# Nanobody substitutions against a DUF1905 domain protein

The target is a DUF1905 domain-containing protein from Actinomycetota.

Target sequence: MSAVYSFDSELWEWTSKTSWFFLDVPESDADDIEERFGRSAAGFGSVRVEVTIGSSTWQTSIFPSKEKETYVLPVKKAIRTAEQLVAGSVARVELTVIID

Starting nanobody, numbered sequentially rather than by an antibody scheme: QVQLVESGGGLVQPGGSLRLSCAASGFNFEDYDNYWVRQAPGKGPEWLSHMFTFFDETKYTDSVKGRFTISRDNAKNTLYLQMNSLKPDDTAVYYCVAIYAYDINKEYWGQGTQVTVSS

Computed backbone of the complex, before any changes:
């Protein structure tokens, strides 16, 4: 049984040496994901997912962030370019947890 | 091209300390999520510690929390595990692991370093 989550989230930029771009998973979805899948041996709450935004589908991980108090979803440049996303854009996300 | 090399393992008495190092080449640790994993004889891998590249966040499994510390020196492109209050149950081969945040298929492992805790 797959676990599918759908939500809108605003893309934000993290800048250190280079720029990284993230979407926050809403707290209620993140709590459900953590309860059901957060004990994965692959990482302390990192969860493998398949993500669809617009016409793009790809696989990545979501990561727990103490500062954000939720999971964050990294969005690589190829996806941002294809879907015309910049910091401040609101994206409709479909997120499916990959169950091994 | 890509290489992770662990060092600093060895034989230590219970209660002792060791510092493991993992030098990376072919990529920068600061662009990857970093982990330490150990495997004791006859057991599966145990993921011990996670350094989340973003937000300078670290996490530990309960068995090592308070005794082990993960850190990274970006200038030396080296990951560390400081291990204090070592116990015989900590005997294992220790691996450093790097996973690229944007592509989970880019996952690299070192060859491991042996840590033996024995009186």
């Amino acid at each position: 049984m797959s676990a599918v989550y759908s939500f809108d989230s605003e893309l934000w930029e993290w800048t250190s040496k280079t720029s990284w771009f993230f979407l926050d998973v809403p707290e209620s979805d993140a709590d459900d994901i953590e309860e059901r899948f957060g004990r994965s041996a692959a990482g302390f709450g990192s969860v493998r997912v398949e993500v669809t935004i617009g016409s793009s589908t790809w696989q990545t991980s979501i990561f727990p962030s103490k500062e954000k108090e939720t999971y964050v979803l990294p969005v690589k440049k190829a996806i941002r370019t294809a879907e015309q996303l910049v910091a401040g854009s609101v994206a409709r996300v479909e997120l499916t947890v990959i169950i091994d | 091209q890509v290489q992770l090399v662990e060092s600093g393992g060895g034989l230590v008495q219970p209660g002792g300390s060791l510092r493991l190092s993992c030098a990376a080449s072919g990529f920068n640790f600061e662009d990857y999520d970093n982990y330490w994993v150990r495997q004791a004889p006859g057991k599966g891998p145990e993921w011990l510690s996670h350094m989340f590249t973003f937000f300078d966040e670290t996490k530990y499994t309960d068995s090592v929390k308070g005794r082990f510390t993960i850190s990274r020196d970006n200038a030396k492109n080296t990951l560390y595990l400081q291990m204090n209050s070592l116990k015989p149950d900590d005997t294992a081969v220790y691996y450093c692991v790097a996973i690229y945040a944007y592509d989970i298929n880019k996952e690299y492992w070192g060859q491991g370093t042996q840590v033996t805790v024995s009186s």

Every structure here is a computer model, and every statement about binding comes from a calculation rather than an experiment.

## The CDR3 tip and the base of CDR2

What happens when Y102L puts a leucine in the nanobody's CDR3?

Prediction: Binding is weaker than for the starting design, which remains the reference. Tyr102 lies against the target's Trp20, Pro74, Val75 and Lys76 and hydrogen-bonds to the backbone of Phe21. With leucine, the complex cannot be modelled reliably. The site probably needs a broad, flat ring, which a branched aliphatic side chain cannot imitate.

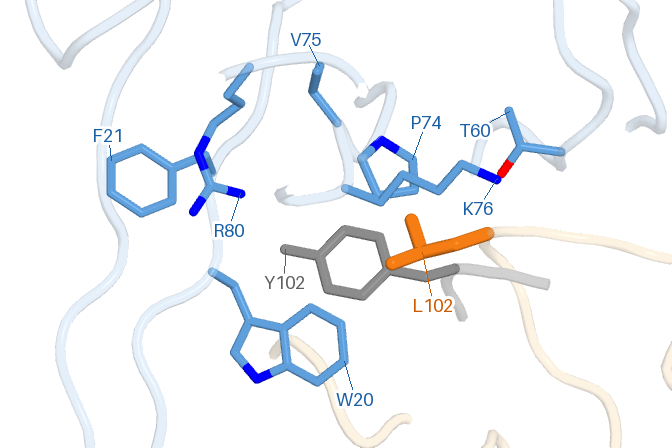
Y102L near target Trp20, Phe21, Pro74, Val75 and Lys76, with the old side chain gray, the new one orange and target residues blue. Only one of the repeated predictions is pictured each time, with dashes for its possible hydrogen bonds; some don't hold up in repeat predictions, and the text doesn't count them.

Does H50F, at the base of CDR2, make a difference?

Prediction: Binding is about the same, and the reference keeps histidine. His50 touches target Phe44, while Phe50 reaches both Phe44 and Phe63. Target Phe63 also gains the binder's Phe54 as a neighbor but loses Ala101. Either ring seems to suit this aromatic surface.

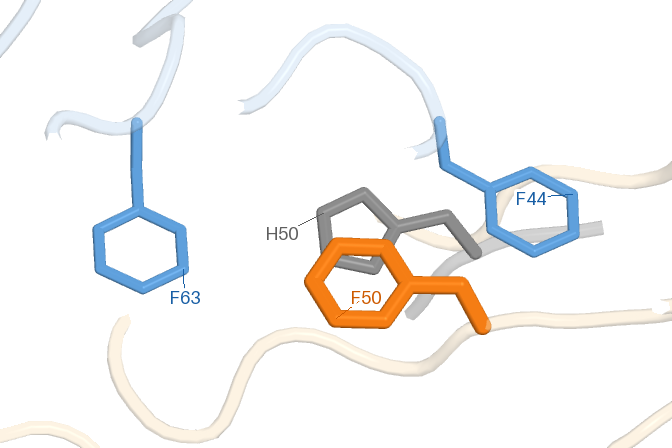
H50F beside target Phe44 and Phe63.

How does Y102Q, a polar substitution in CDR3, fare?

Prediction: The substitution is damaging, so tyrosine stays. Again no dependable binding arrangement emerges. Glutamine can donate a hydrogen bond, as tyrosine does, but has no ring to lay against target Trp20 and Pro74. Together with leucine, this suggests that neither polarity nor hydrophobicity alone is enough here.

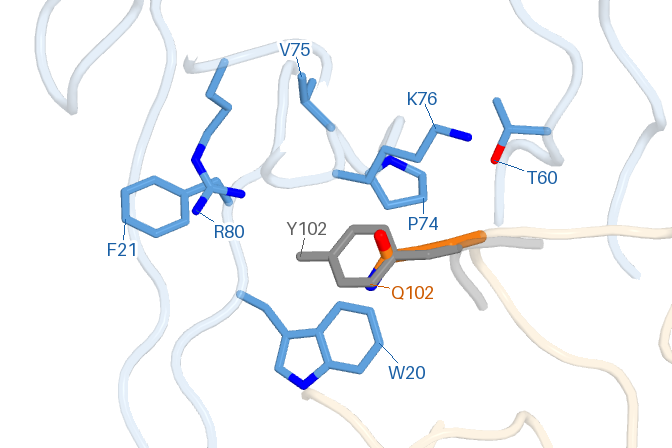
Y102Q with target Trp20, Phe21, Pro74, Val75 and Lys76.

## CDR1 and the CDR3 flank

What follows when D33N turns a CDR1 acid into an amide?

Prediction: Binding is stronger, and this variant becomes the reference. Both Asp33 and Asn33 sit against target Phe63. A neutral amide is plausibly easier to shield from water beside that ring than a carboxylate. The gain comes even though the binder's Glu30 loses its salt bridge to target Lys17, and Glu57 its hydrogen bond to the backbone of target Lys66.

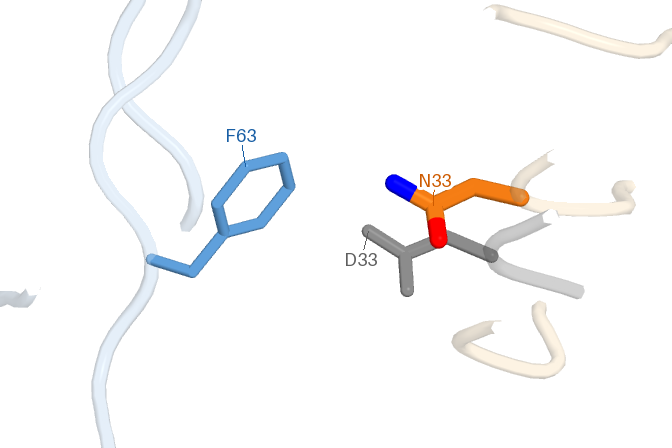
D33N next to target Phe63.

What if E30Q in CDR1 is combined with D103K in CDR3?

Prediction: Binding is much weaker, and neither substitution is kept. In the reference, Glu30 only grazes target Lys17, whereas Asp103 forms a salt bridge with target Lys76. The variant yields no trustworthy model of the complex. Replacing an attraction with two neighboring positive charges is a likely cause, though the pair does not separate the effects.

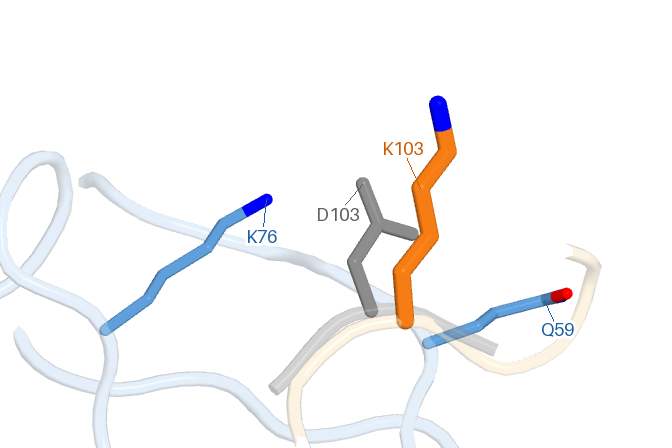
D103K, one of the paired substitutions, with target Gln59 and Lys76.

What does the bulkier side chain of I104W do in CDR3?

Prediction: It is tolerated without a clear gain, so isoleucine remains. Ile104 rests on the target strand residues Arg48, Gln59 and Thr60, with a main-chain hydrogen bond to Gln59. Trp104 covers Arg48, Thr60 and Ser61 and bonds to the Thr60 backbone instead. There seems to be room for a large side chain, but the contacts are mostly exchanged for others.

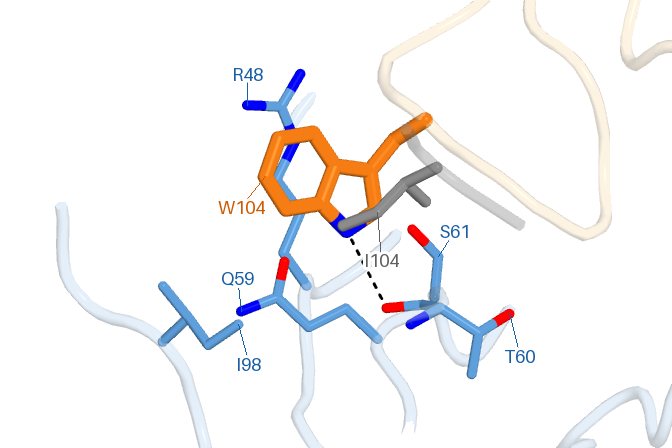
I104W against target Arg48, Gln59, Thr60 and Ser61.

## The loops around the target's tryptophans

How does the nanobody respond to E30R in CDR1 together with F55I in CDR2?

Prediction: The pair is severely damaging and is set aside. Glu30 has only a glancing contact with target Lys17, but Phe55 nestles among target Trp14, Phe22, Ser65 and Val72. The variant cannot be placed on the target with confidence. Losing a ring from that largely hydrophobic pocket is the more plausible explanation, although this variant alone cannot show it.

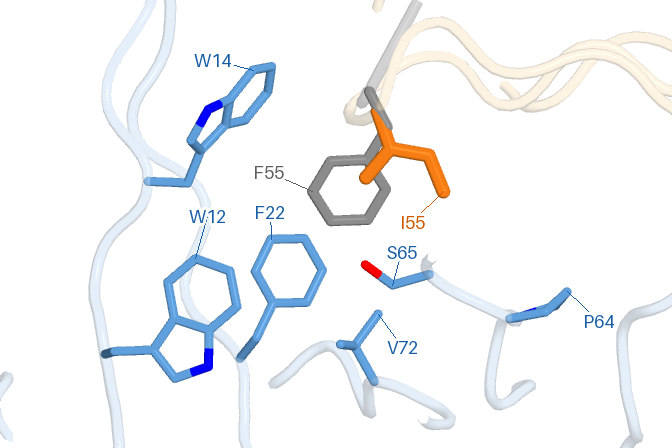
F55I, one of the paired substitutions, among target Trp12, Trp14, Phe22, Ser65 and Val72.

What comes of pairing D31E in CDR1 with Y102W in CDR3?

Prediction: Binding is stronger, and both substitutions enter the reference. Asp31 scarcely reaches target Trp20, while the longer Glu31 rests against it. Trp102 keeps tyrosine's contacts with target Trp20, Pro74, Val75 and Lys76. It gives up the hydrogen bond to Phe21, and its backbone takes over from the binder's Ala101 in bonding to target Thr60. Better coverage around Trp20 may explain the gain, but either substitution could be responsible.

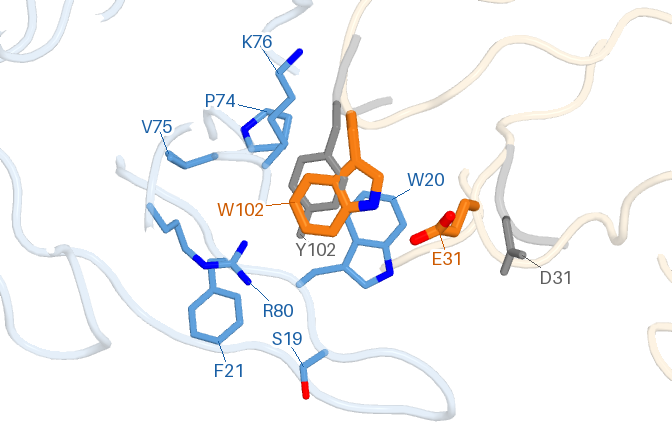
D31E and Y102W around target Trp20, Pro74, Val75 and Lys76.

What does the added hydroxyl of F55Y do in CDR2?

Prediction: Binding is far weaker, and phenylalanine is retained. Here Phe55 contacts target Trp12, Trp14, Phe22, Ser65 and Val72, whereas Tyr55 keeps only Trp14. The pocket appears to be a close, nonpolar fit, with neither space nor a bonding partner for a hydroxyl.

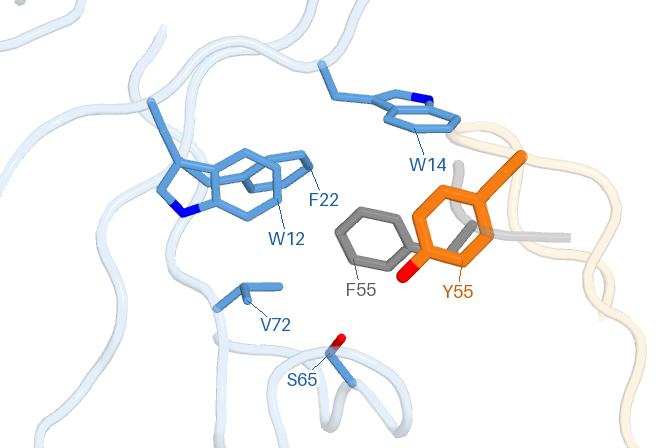
F55Y with target Trp12, Trp14, Phe22, Ser65 and Val72.

And what of E30R by itself, reversing a charge in CDR1?

Prediction: Binding is essentially unchanged, and the reference keeps glutamate. Glu30 touches target Lys17, while Arg30 just brushes Thr18 and Trp20. Position 30 thus looks peripheral, with little preference for either charge. That points toward F55I as the main problem in the earlier pair, though the reference has changed since then.

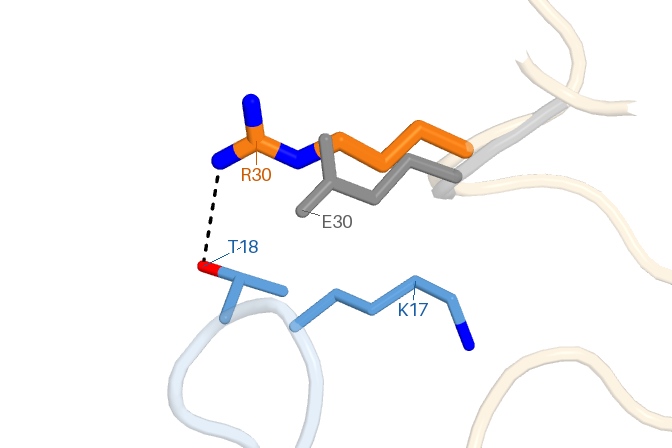
E30R near target Lys17 and Thr18.

What is the effect of A101P, which places a proline in CDR3?

Prediction: The substitution is highly advantageous and joins the reference. Ala101 touches target Trp20, and Pro101 touches both Trp20 and Phe63. The nanobody also shifts on the target: its Asn33 meets Phe63, and its Tyr35 settles against Gly45 and hydrogen-bonds to that backbone. Some contacts go, including the one between binder Glu31 and target Trp20. Proline's ring sits well against aromatic faces and restricts the backbone, so it may both fill space and steady the loop.

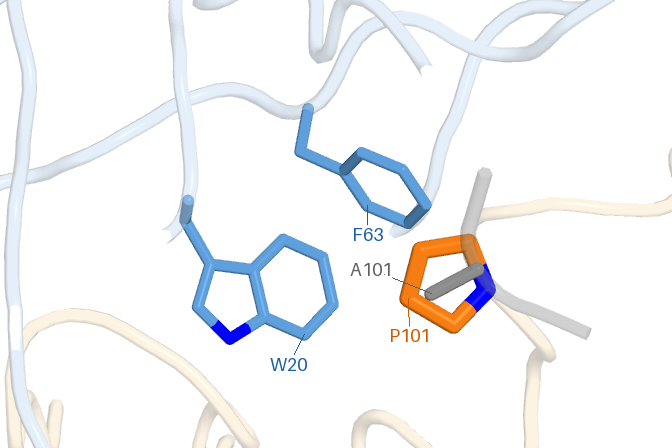
A101P with target Trp20 and Phe63.

## The CDR2 loop

What does proline do in CDR2, as F55P?

Prediction: Binding is much weaker, so the reference stands. Phe55 reaches target Trp12, Trp14, Phe22, Lys68 and Val72, but Pro55 retains only Trp14. The binder's Tyr35 also loses its hold on target Gly45. Proline is probably too short to fill the pocket and may distort the turn that presents this position.

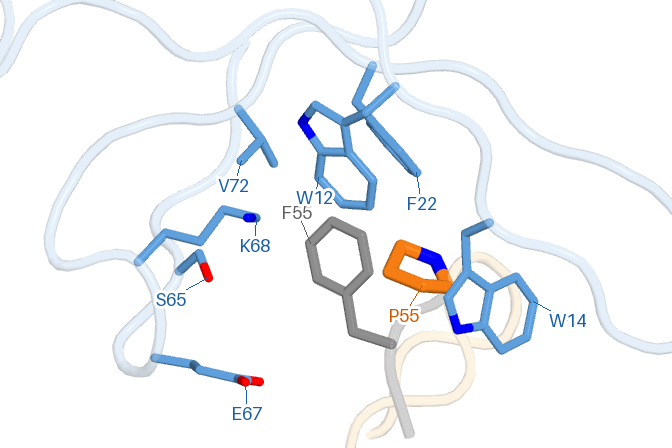
F55P among target Trp12, Trp14, Phe22, Lys68 and Val72.

Binder Glu57 sits in CDR2, so what happens when E57K reverses its charge?

Prediction: The reversal is very damaging and is not carried forward. Glu57 lies close to the like-charged target Glu67, but it hydrogen-bonds to Ser65 and to the backbone of Lys66 and Glu67. Lys57 forms a salt bridge with Glu67 and loses that network. A carboxylate can accept hydrogen bonds from backbone amides, which lysine's amino group cannot. That fit to the loop apparently outweighs the charge pairing.

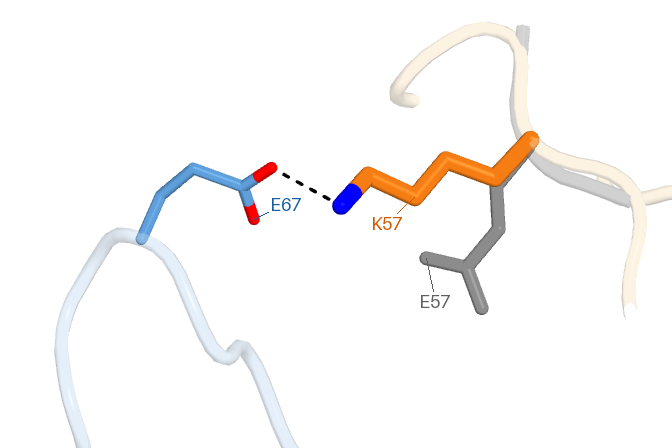
E57K beside target Glu67, with the old binder laid onto the new pose.

Does T53V, a CDR2 substitution that nearly preserves shape, matter?

Prediction: Binding is stronger, making this variant the reference. Thr53 and Val53 both contact target Trp20, and the binder's Glu30 loses a salt bridge with target Lys17. The contacts alone do not explain the gain. A methyl in place of a hydroxyl may simply be a better neighbor for the tryptophan ring.

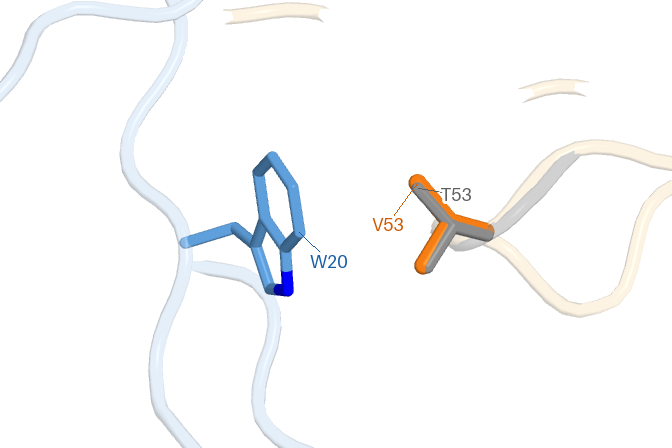
T53V against target Trp20.

## CDR3 and the aromatic surfaces

How do W102Y and I104V act together in CDR3?

Prediction: Binding falls sharply, and both are dropped. Tyr102 touches the same target residues as Trp102 and regains the hydrogen bond to the Phe21 backbone. Val104 keeps target Gln59 and Thr60 but no longer reaches Arg48. Elsewhere, binder Asn33 leaves target Phe63, and Tyr35 loses its bond to target Gly45. Both side chains shrink, and either could loosen the fit.

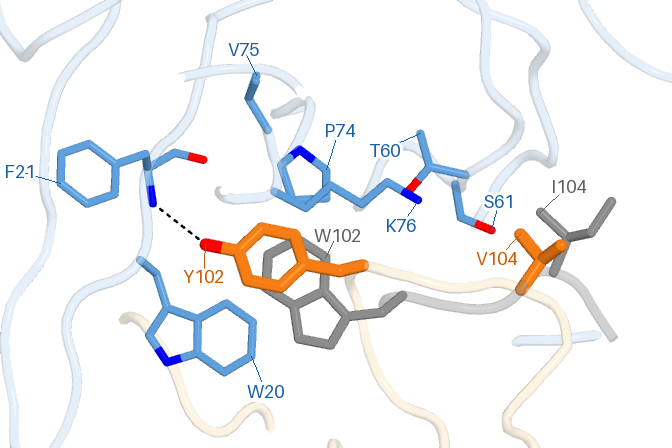
W102Y and I104V with target Trp20, Phe21, Thr60, Pro74 and Lys76.

What does W102Y do alone?

Prediction: It too is strongly damaging, so tryptophan stays. Tyr102 again contacts target Trp20, Pro74, Val75 and Lys76 and bonds to Phe21, while binder Asn33 and Tyr35 lose their contacts with target Phe63 and Gly45. The larger ring seems to be worth more than the hydrogen bond, perhaps because it helps seat the whole nanobody. This supports a role for Y102W in the earlier gain and leaves the effects of D31E and I104V unresolved.

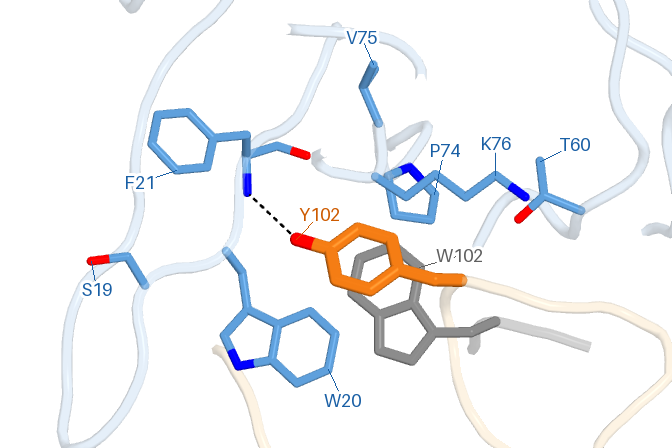
W102Y with target Trp20, Phe21, Pro74, Val75 and Lys76.

What results from N33Y in CDR1 plus I104D in CDR3?

Prediction: Binding is far weaker, leaving the reference unchanged. Asn33 normally meets target Phe63, and Ile104 lies across target Arg48, Gln59 and Thr60. No credible complex is obtained for the variant. Tyrosine may crowd Phe63, and aspartate may sacrifice nonpolar contact despite the nearby arginine, but the two effects cannot be told apart.

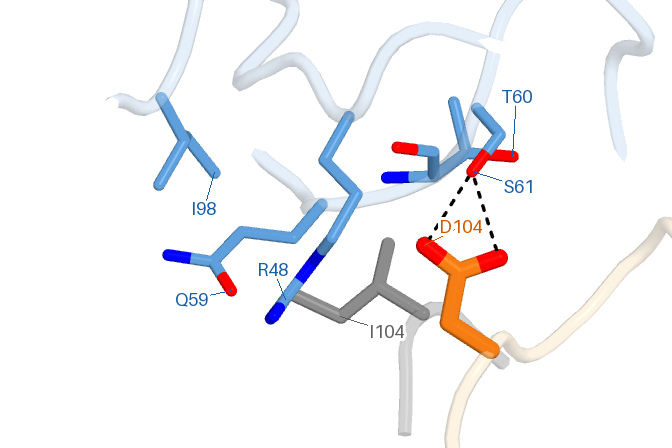
I104D, one of the paired substitutions, near target Arg48, Gln59 and Thr60.

How does F55Y fare in CDR2 now that Pro101 and Val53 are present?

Prediction: Once more binding is much weaker, and phenylalanine is kept. Phe55 contacts target Trp12, Trp14, Phe22, Ser65, Lys68 and Val72, while Tyr55 holds only Trp14. The nanobody shifts, and its Tyr35 parts from target Gly45. The same result in two backgrounds suggests that the pocket itself disfavors the hydroxyl.

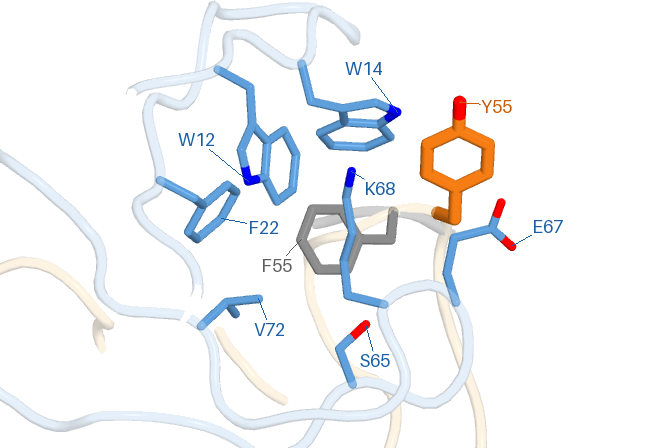
F55Y among target Trp12, Trp14, Phe22, Ser65, Lys68 and Val72.

## The whole interface

The best design carries D31E, D33N, T53V, A101P and Y102W. Its complex is modelled with confidence, and its predicted binding is far stronger than that of the starting nanobody.

Its sequence: QVQLVESGGGLVQPGGSLRLSCAASGFNFEEYNNYWVRQAPGKGPEWLSHMFVFFDETKYTDSVKGRFTISRDNAKNTLYLQMNSLKPDDTAVYYCVAIYPWDINKEYWGQGTQVTVSS

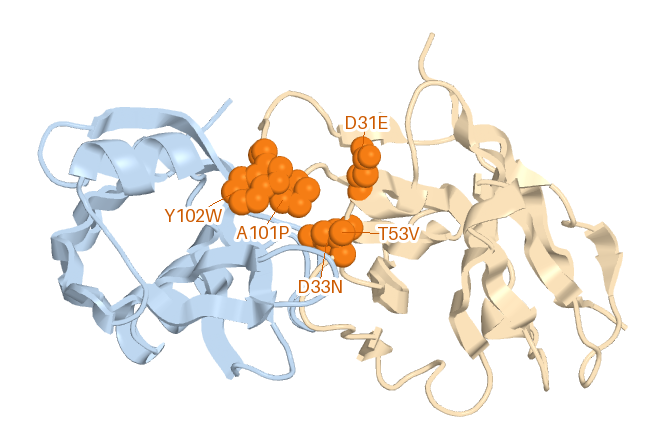
The whole final complex, with the target pale blue, the binder pale orange and side chains that differ from the start as orange spheres.

The predictions favor a binder that covers the target's aromatic residues with closely fitting, mostly nonpolar side chains. Binder position 55 calls for phenylalanine in the pocket lined by target Trp12, Trp14, Phe22 and Val72, with Phe54 alongside. Position 102 does best with tryptophan against target Trp20 and the stretch from Pro74 to Lys76. Around target Trp20 and Phe63, the preferred binder residues are proline at 101, valine at 53 and neutral asparagine at 33.

Among polar contacts, the models favor binder Glu57 as a hydrogen-bond acceptor for the target's Ser65 to Glu67 segment. The better-scoring arrangement also has binder Tyr35 bonded to the backbone of target Gly45. Binder Asp103, which can pair with target Lys76, is probably worth keeping, though it was never changed alone. There is more freedom at binder position 30 (glutamate or arginine), 50 (histidine or phenylalanine) and 104 (isoleucine or tryptophan).

The predictions argue against a hydroxyl or a smaller side chain at 55, a smaller or nonaromatic residue at 102, and trading the hydrogen bonds of Glu57 for a salt bridge.